Antibody Fv substitutions against a Pseudomonas DUF2591 domain-containing protein

Target sequence: MSVVEVELRDLEGWALGWAVAQVLGVEVKLSAPHNGTYWRVALASTGYAYRPSTDWNQGGPLMDKYAKCFGMVTDSEPPKFRAFAHDAGPVGFCRIAGGSTILEAFCRALVRLHRGDVVLVPEVLVKPVEVAANAARPV

Starting Fv: VH: QITLKESGPTLVKPTQTLTLTCTFSGFSLSLSGVRASWIRQPPGKALEWLALIILLNYGVNNPSLKSRLTVTKDTSKNQVVLTMTNMDPVDTATYYCARALRPYAFDYWGQGTLVTVSS VL: DIQMTQSPSSLSTSVGDRVTITCRASQGIKSYLAWYQQKPGKAPKLLIYEASRLQSGVASRFSGSGSGTDFTFTISSLQPEDVATYFCQQARPSGRTFGQGTKLEIK

Predicted starting complex, target first:
Amino acid sequence: MSVVEVELRDLEGWALGWAVAQVLGVEVKLSAPHNGTYWRVALASTGYAYRPSTDWNQGGPLMDKYAKCFGMVTDSEPPKFRAFAHDAGPVGFCRIAGGSTILEAFCRALVRLHRGDVVLVPEVLVKPVEVAANAARPV
Amino acid sequence: QITLKESGPTLVKPTQTLTLTCTFSGFSLSLSGVRASWIRQPPGKALEWLALIILLNYGVNNPSLKSRLTVTKDTSKNQVVLTMTNMDPVDTATYYCARALRPYAFDYWGQGTLVTVSS
Amino acid sequence: DIQMTQSPSSLSTSVGDRVTITCRASQGIKSYLAWYQQKPGKAPKLLIYEASRLQSGVASRFSGSGSGTDFTFTISSLQPEDVATYFCQQARPSGRTFGQGTKLEIK
Repeated sequence: MSVVEVELRDLEGWALGWAVAQVLGVEVKLSAPHNGTYWRVALASTGYAYRPSTDWNQGGPLMDKYAKCFGMVTDSEPPKFRAFAHDAGPVGFCRIAGGSTILEAFCRALVRLHRGDVVLVPEVLVKPVEVAANAARPV
Repeated sequence: QITLKESGPTLVKPTQTLTLTCTFSGFSLSLSGVRASWIRQPPGKALEWLALIILLNYGVNNPSLKSRLTVTKDTSKNQVVLTMTNMDPVDTATYYCARALRPYAFDYWGQGTLVTVSS
Repeated sequence: DIQMTQSPSSLSTSVGDRVTITCRASQGIKSYLAWYQQKPGKAPKLLIYEASRLQSGVASRFSGSGSGTDFTFTISSLQPEDVATYFCQQARPSGRTFGQGTKLEIK
């Protein structure tokens, strides 16, 4: 499996979902492109897409468990979001991150809490399908 | 109380395959975010990171040893297994397993096991 | 591969003295640096992670600072039980390398 380092501020979409899965111990697999789609992340148990940064059904329960607070920051156009994530550690241990949506900001904060500002992700989740074609099999 | 314990042979002949097992007590490898690593230390020398296992299907190996290393996780036994092929006398070292903390610092270590590679 | 160079390689000082050990990375590693203590025949013990964060249960006389390529580890007042070898470790996700160690002794 080929992996690359990604800065947290650049972590989005399927790569962010994959990083969330690693932090939480959720078993996932990489779903190969079909009919011109991109590499995706799927739950190993069901095969359903895993995208907590865009799917409220997946991200909302995580926020309920790990979010301290979140809000809109209106100093830019379009406005951005900040979220604080914490884990069941000592009181006051938390991390903040930003994003274009509440779920994106929260997922980045959760990943930052466990991994910091640099994260390993599969290369196929970061690059376009055409660049990743030669590396394109799930492990 | 969290403990890690390495087990396996202490003497291996050149070209043989080494298999070491790390058994975790006081916490479960199935808990979210738990990661394990193998590190070795030749006598009197610096520590050398060997591998990190994140999930059963995903891990990172030291690039210089990648072709010789296999690391697997068995959550039902709460164990991580290192397999290292084609052993050589330069591989003589104390082998440690460790739990990784964010970002990849090792917060709990096993006591280590000395593996001697000689004829 | 990121090389870690520690200085000094050995150090002999008196109980109560301030001890300073430095570590330099061949490339920028942000704050992804840890410090360990290792006594003979024992596994390393984590003291400092993320360059400056004190691990739980570690005495407050130990501290770390720095970012990028240059890092400093300090013992504010050396105690007899601090005789050990000290290692830095770069903790970037794609690779991990340890410094060669600094052997600390009491005069």

The site on this Pseudomonas DUF2591 protein included an acidic strand carrying Glu5 and Glu7, the stretch from Trp18 to Leu30, and a basic helix end around Arg115 that led into Val118 and Leu120. Binder residues are prefixed H: (heavy) or L: (light), target residues have no prefix, and numbering is sequential along each chain. All structures and binding effects here were predictions, so they may not hold in an experiment.

Round 1 combined H:I54H with L:R53E and ranked far lower than the starting Fv, which served as the baseline. H:Ile54 had rested against Gln22, while L:Arg53 sat near the similarly charged Arg95. Reversing that charge looked reasonable, but the pair gave no reliable model of the complex, and neither substitution could be blamed alone.

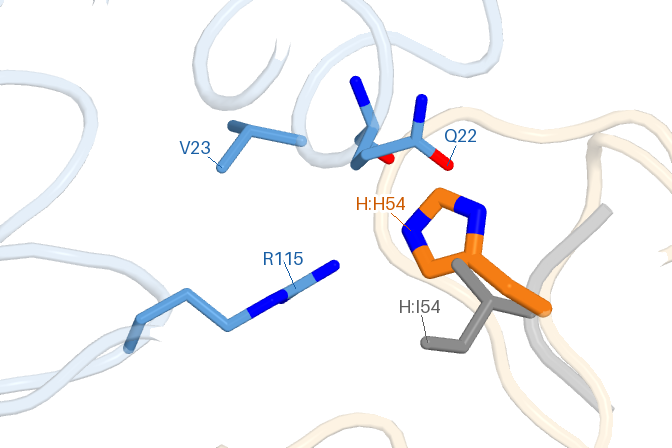
H:I54H is overlaid on the earlier pose near Gln22, Val23 and Arg115, with the old side chain gray, the new one orange and target residues blue. The close-ups each come from a single predicted structure, whose polar contacts are dashed; the description keeps to bonds found in a majority of the models.

In round 2, H:R102N ranked lower. H:Arg102, in CDR-H3, had only grazed Phe93, and the variant could not be placed with confidence. So slight a contact did not explain the drop.

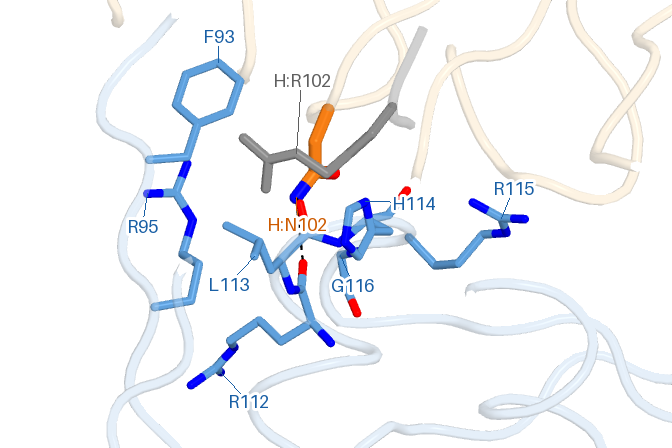
H:R102N is shown with Phe93, Arg95 and Arg112 through Gly116.

Round 3 tried L:P93Y, which also ranked lower. The CDR-L3 proline had fitted against Glu5, Val118 and Leu120. No dependable pose emerged with tyrosine, perhaps because this spot suited a compact ring that also restrained the loop.

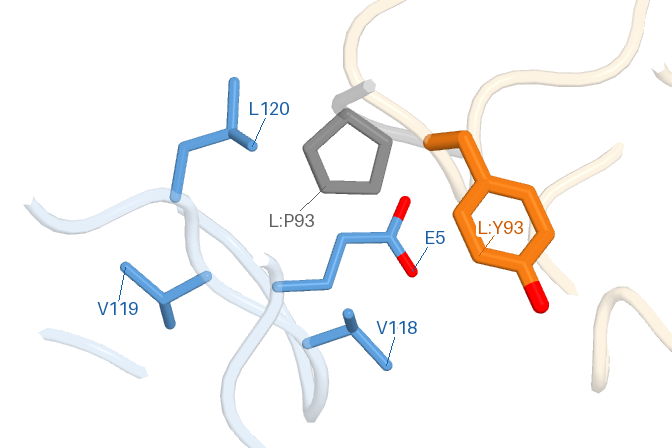
L:P93Y is overlaid on the earlier pose beside Glu5, Val118 and Leu120.

L:Y32Q ranked lower in round 4. In CDR-L1, L:Tyr32 had lain against Val118 and hydrogen bonded to the backbone of Asp117 and Val118. Glutamine can form hydrogen bonds but lacks the broad ring, a plausible cost, although its own placement was uncertain.

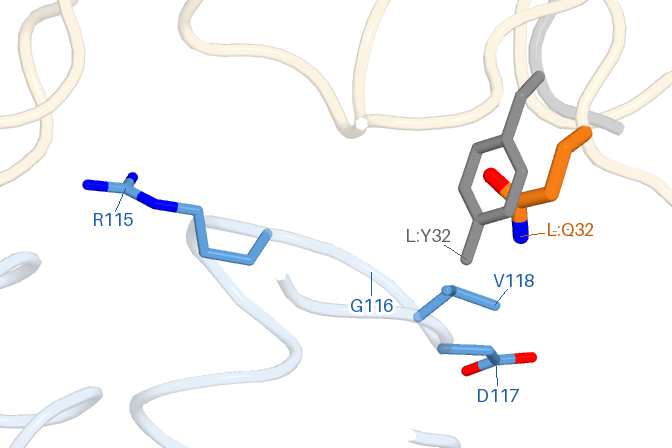
L:Y32Q appears alongside Arg115 through Val118.

Round 5 paired H:S32Q with H:R102N, and the design ranked far lower. H:Ser32 had contacted Leu24, and again no trustworthy pose resulted. The fall exceeded that of H:R102N alone, suggesting that the longer glutamine added a penalty in this background.

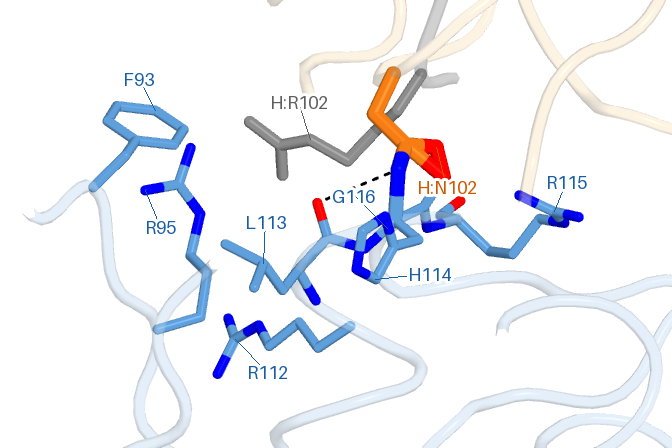
H:R102N, one of the paired substitutions, is drawn with Phe93, Arg95 and Arg115.

With H:R35D and H:P103Y, round 6 ranked far higher and became the baseline. H:Arg35 had pressed one positive charge against another at Arg115, whereas the aspartate formed a salt bridge with it. H:Pro103 had contacted only Arg115. Tyrosine covered Leu113 through Gly116, hydrogen bonded to the Arg112 backbone and made a main-chain hydrogen bond with His114. The pose also shifted, moving H:Ile54 from Gln22 to Trp18. Both charge relief and broader packing could have helped, but their shares were not separated.

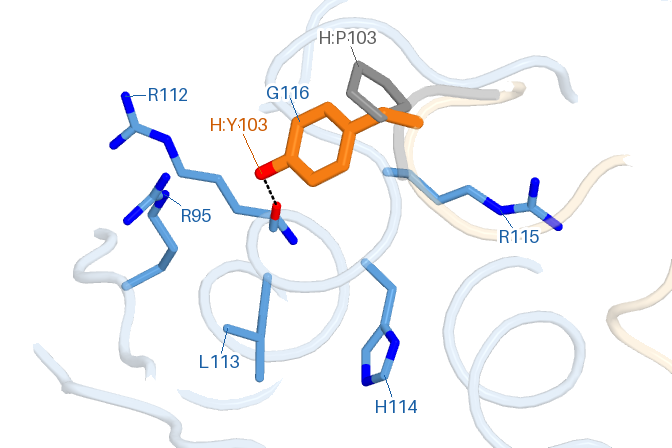
H:P103Y is shown with Arg95 and Arg112 through Gly116.

Round 7 added H:S30R, which ranked higher and was kept. The CDR-H1 serine had scarcely reached Glu27, while arginine lay against it. A long, positive side chain plausibly suited this acidic neighbor, though no salt bridge appeared. Elsewhere H:Leu52 gained contact with Leu120 and H:Asp35 lost its salt bridge, so that bridge was apparently dispensable.

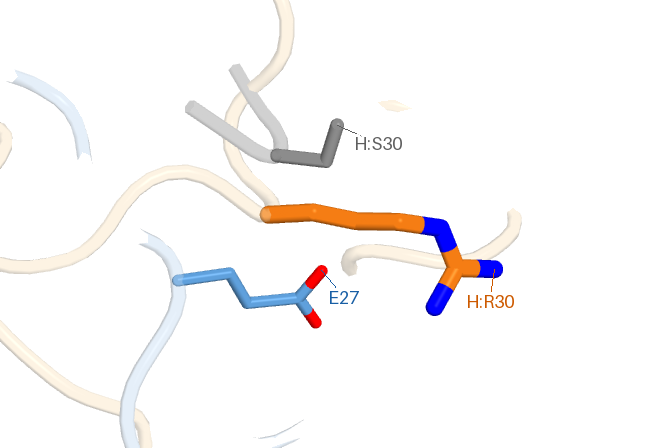
H:S30R is drawn next to Glu27.

The round 8 pair, H:Y58L and L:P93H, ranked far lower. H:Tyr58 had spanned Met1, Val3, Leu30, Pro122 and Val124, and the smaller leucine lost Leu30 and Val124. L:His93 gave up the proline's contacts with Val118 and Leu120 and merely brushed Glu5. Thinner packing on two hydrophobic patches was the likely cause.

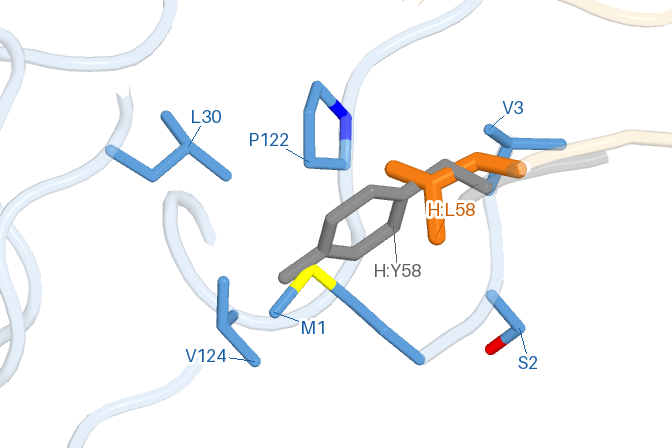
H:Y58L appears among Met1, Val3, Leu30, Pro122 and Val124.

In round 9, H:L55Q ranked higher and joined the baseline. This CDR-H2 leucine had leaned on Trp18 and Leu30. Glutamine instead hydrogen bonded to Gln22 and to the backbone of Val26 and Val28, while neighboring H:Leu56 picked up Lys29. An amide that satisfied exposed backbone groups seemed worth more here than the hydrophobic contact, even with two hydrogen bonds lost elsewhere.

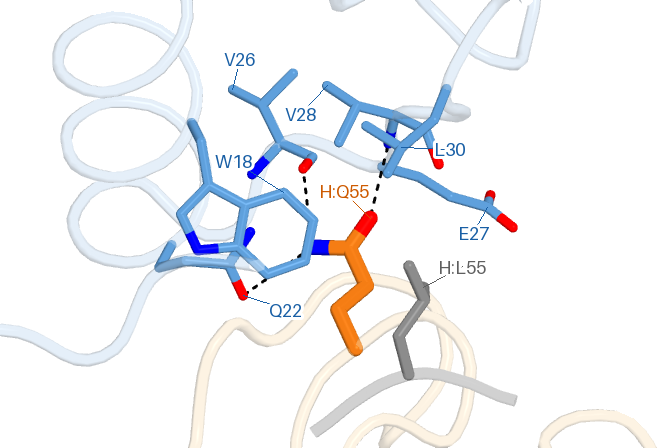
H:L55Q is shown with Trp18, Gln22, Val26, Val28 and Leu30.

Round 10, H:L31S, ranked about level with the baseline and was not kept. Both side chains only skimmed Gly25, consistent with a peripheral position. The bond from H:Gln55 to Gln22 disappeared at no evident cost, hinting that the glutamine's bonds to the target backbone mattered more.

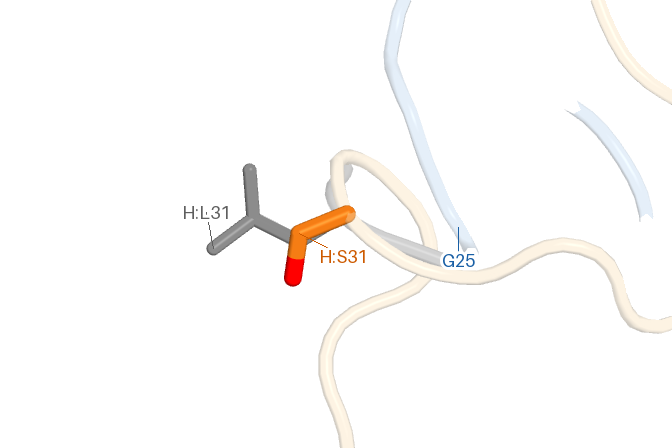
H:L31S is drawn beside Gly25.

H:L56W ranked lower in round 11. Leucine had nestled among Trp18, Val28, Lys29 and Leu30. Tryptophan gained a hydrogen bond to the Val28 backbone but packed only against Lys29, and H:Leu52 came away from Leu120. The bulky ring probably fitted this surface less well than a branched aliphatic side chain.

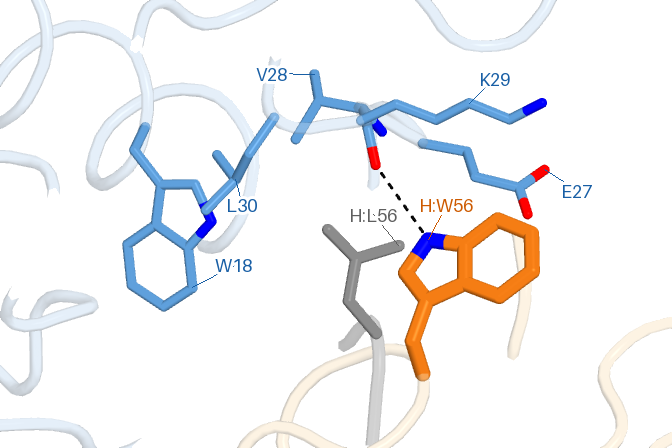
H:L56W appears with Trp18 and Glu27 through Leu30.

Round 12 tested H:Y104L, and it ranked lower. Both residues lay against Arg115, but leucine could not reproduce the tyrosine's hydrogen bond to the Val118 backbone. Bonds from H:Leu101 to Arg115 and from H:Tyr103 to Arg95 also vanished, so H:Tyr104 may have helped seat CDR-H3 as a whole.

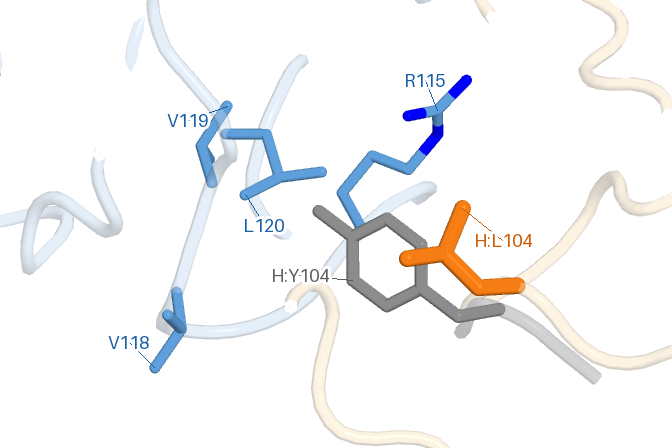
H:Y104L is shown near Arg115, Val118, Val119 and Leu120.

Together, H:R30K and L:Y32H ranked far lower in round 13. Lysine preserved the contact with Glu27. L:Tyr32 had hydrogen bonded to the backbone of Arg115, Asp117 and Val118 while packing along that turn, whereas histidine made only glancing contact with Asp117 and Val118. That loss and round 4 pointed toward the light-chain substitution, though a cost from lysine could not be excluded.

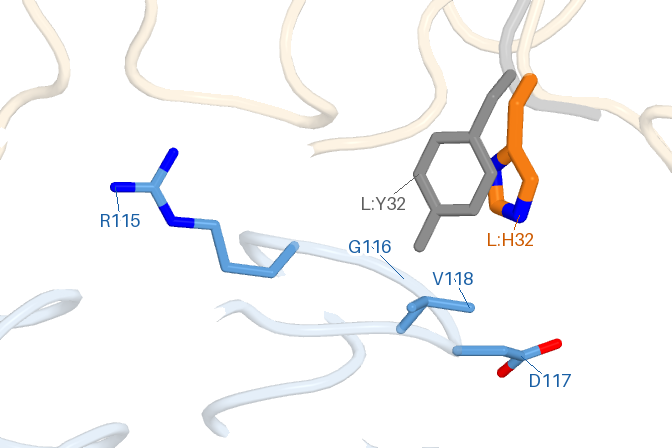
L:Y32H is drawn with Arg115, Gly116, Asp117 and Val118.

In round 14, H:Y103F left the ranking essentially unchanged, and tyrosine stayed. Phenylalanine lost the hydrogen bonds to Arg95 and to the backbone of Arg112 and Leu113, yet covered Leu113 through Gly116 and kept the main-chain bond with His114. The hydroxyl therefore appeared to add little.

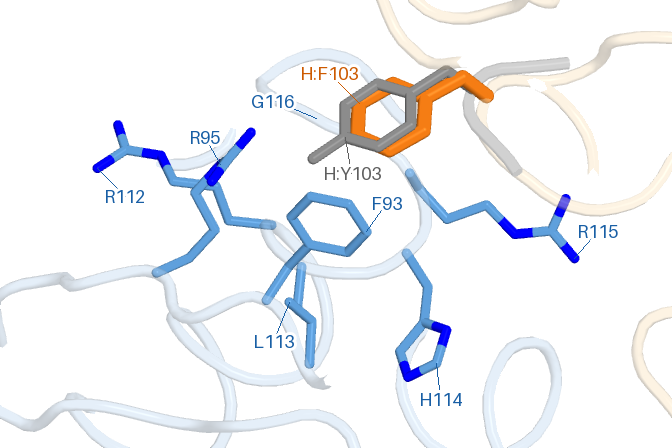
H:Y103F appears with Phe93, Arg95 and Arg112 through Gly116.

Round 15 combined H:Y103W with L:Y32I and ranked far lower. Tryptophan retained only packing against Arg115, isoleucine only packing against Val118, and both positions lost their hydrogen bonds. The indole may have been too large and the isoleucine too short, but the pairing left their separate effects unresolved.

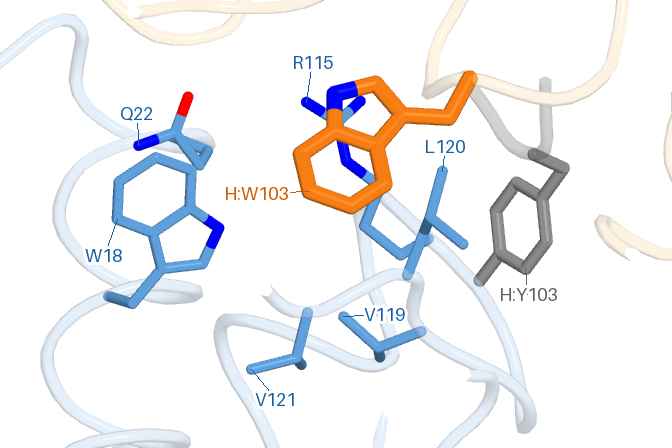
H:Y103W is shown near Trp18, Gln22, Arg115 and Leu120, with the old binder overlaid on the new pose.

The best design overall came from round 9. It carried H:S30R, H:R35D, H:L55Q and H:P103Y, had a confidently modelled interface, and ranked far higher than the start in predicted binding.

Final Fv: VH: QITLKESGPTLVKPTQTLTLTCTFSGFSLRLSGVDASWIRQPPGKALEWLALIIQLNYGVNNPSLKSRLTVTKDTSKNQVVLTMTNMDPVDTATYYCARALRYYAFDYWGQGTLVTVSS VL: DIQMTQSPSSLSTSVGDRVTITCRASQGIKSYLAWYQQKPGKAPKLLIYEASRLQSGVASRFSGSGSGTDFTFTISSLQPEDVATYFCQQARPSGRTFGQGTKLEIK

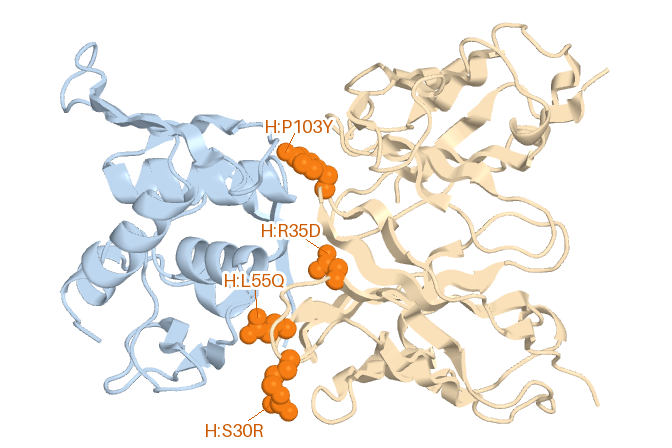
The final complex is shown with the target pale blue, the binder pale orange and side chains that differ from the start as orange spheres.

Taken together, the predictions favored aromatic residues around the target's Arg115 turn: tyrosine or phenylalanine at H:103, and tyrosines able to reach the target backbone at H:104 and L:32. Aspartate at H:35, tested only alongside H:Tyr103, removed a positive charge facing Arg115. Along Trp18 to Leu30, they favored arginine at H:30, a hydrogen-bonding amide at H:55 and leucine at H:56. Proline suited L:93 against Val118 and Leu120, and H:Tyr58 covered the patch around Val3, although it was never changed alone. The choices to avoid were tryptophan at H:56, larger rings at L:93, smaller replacements for L:Tyr32 or H:Tyr104, and asparagine in place of H:Arg102, which formed a salt bridge with Asp87 in the final model.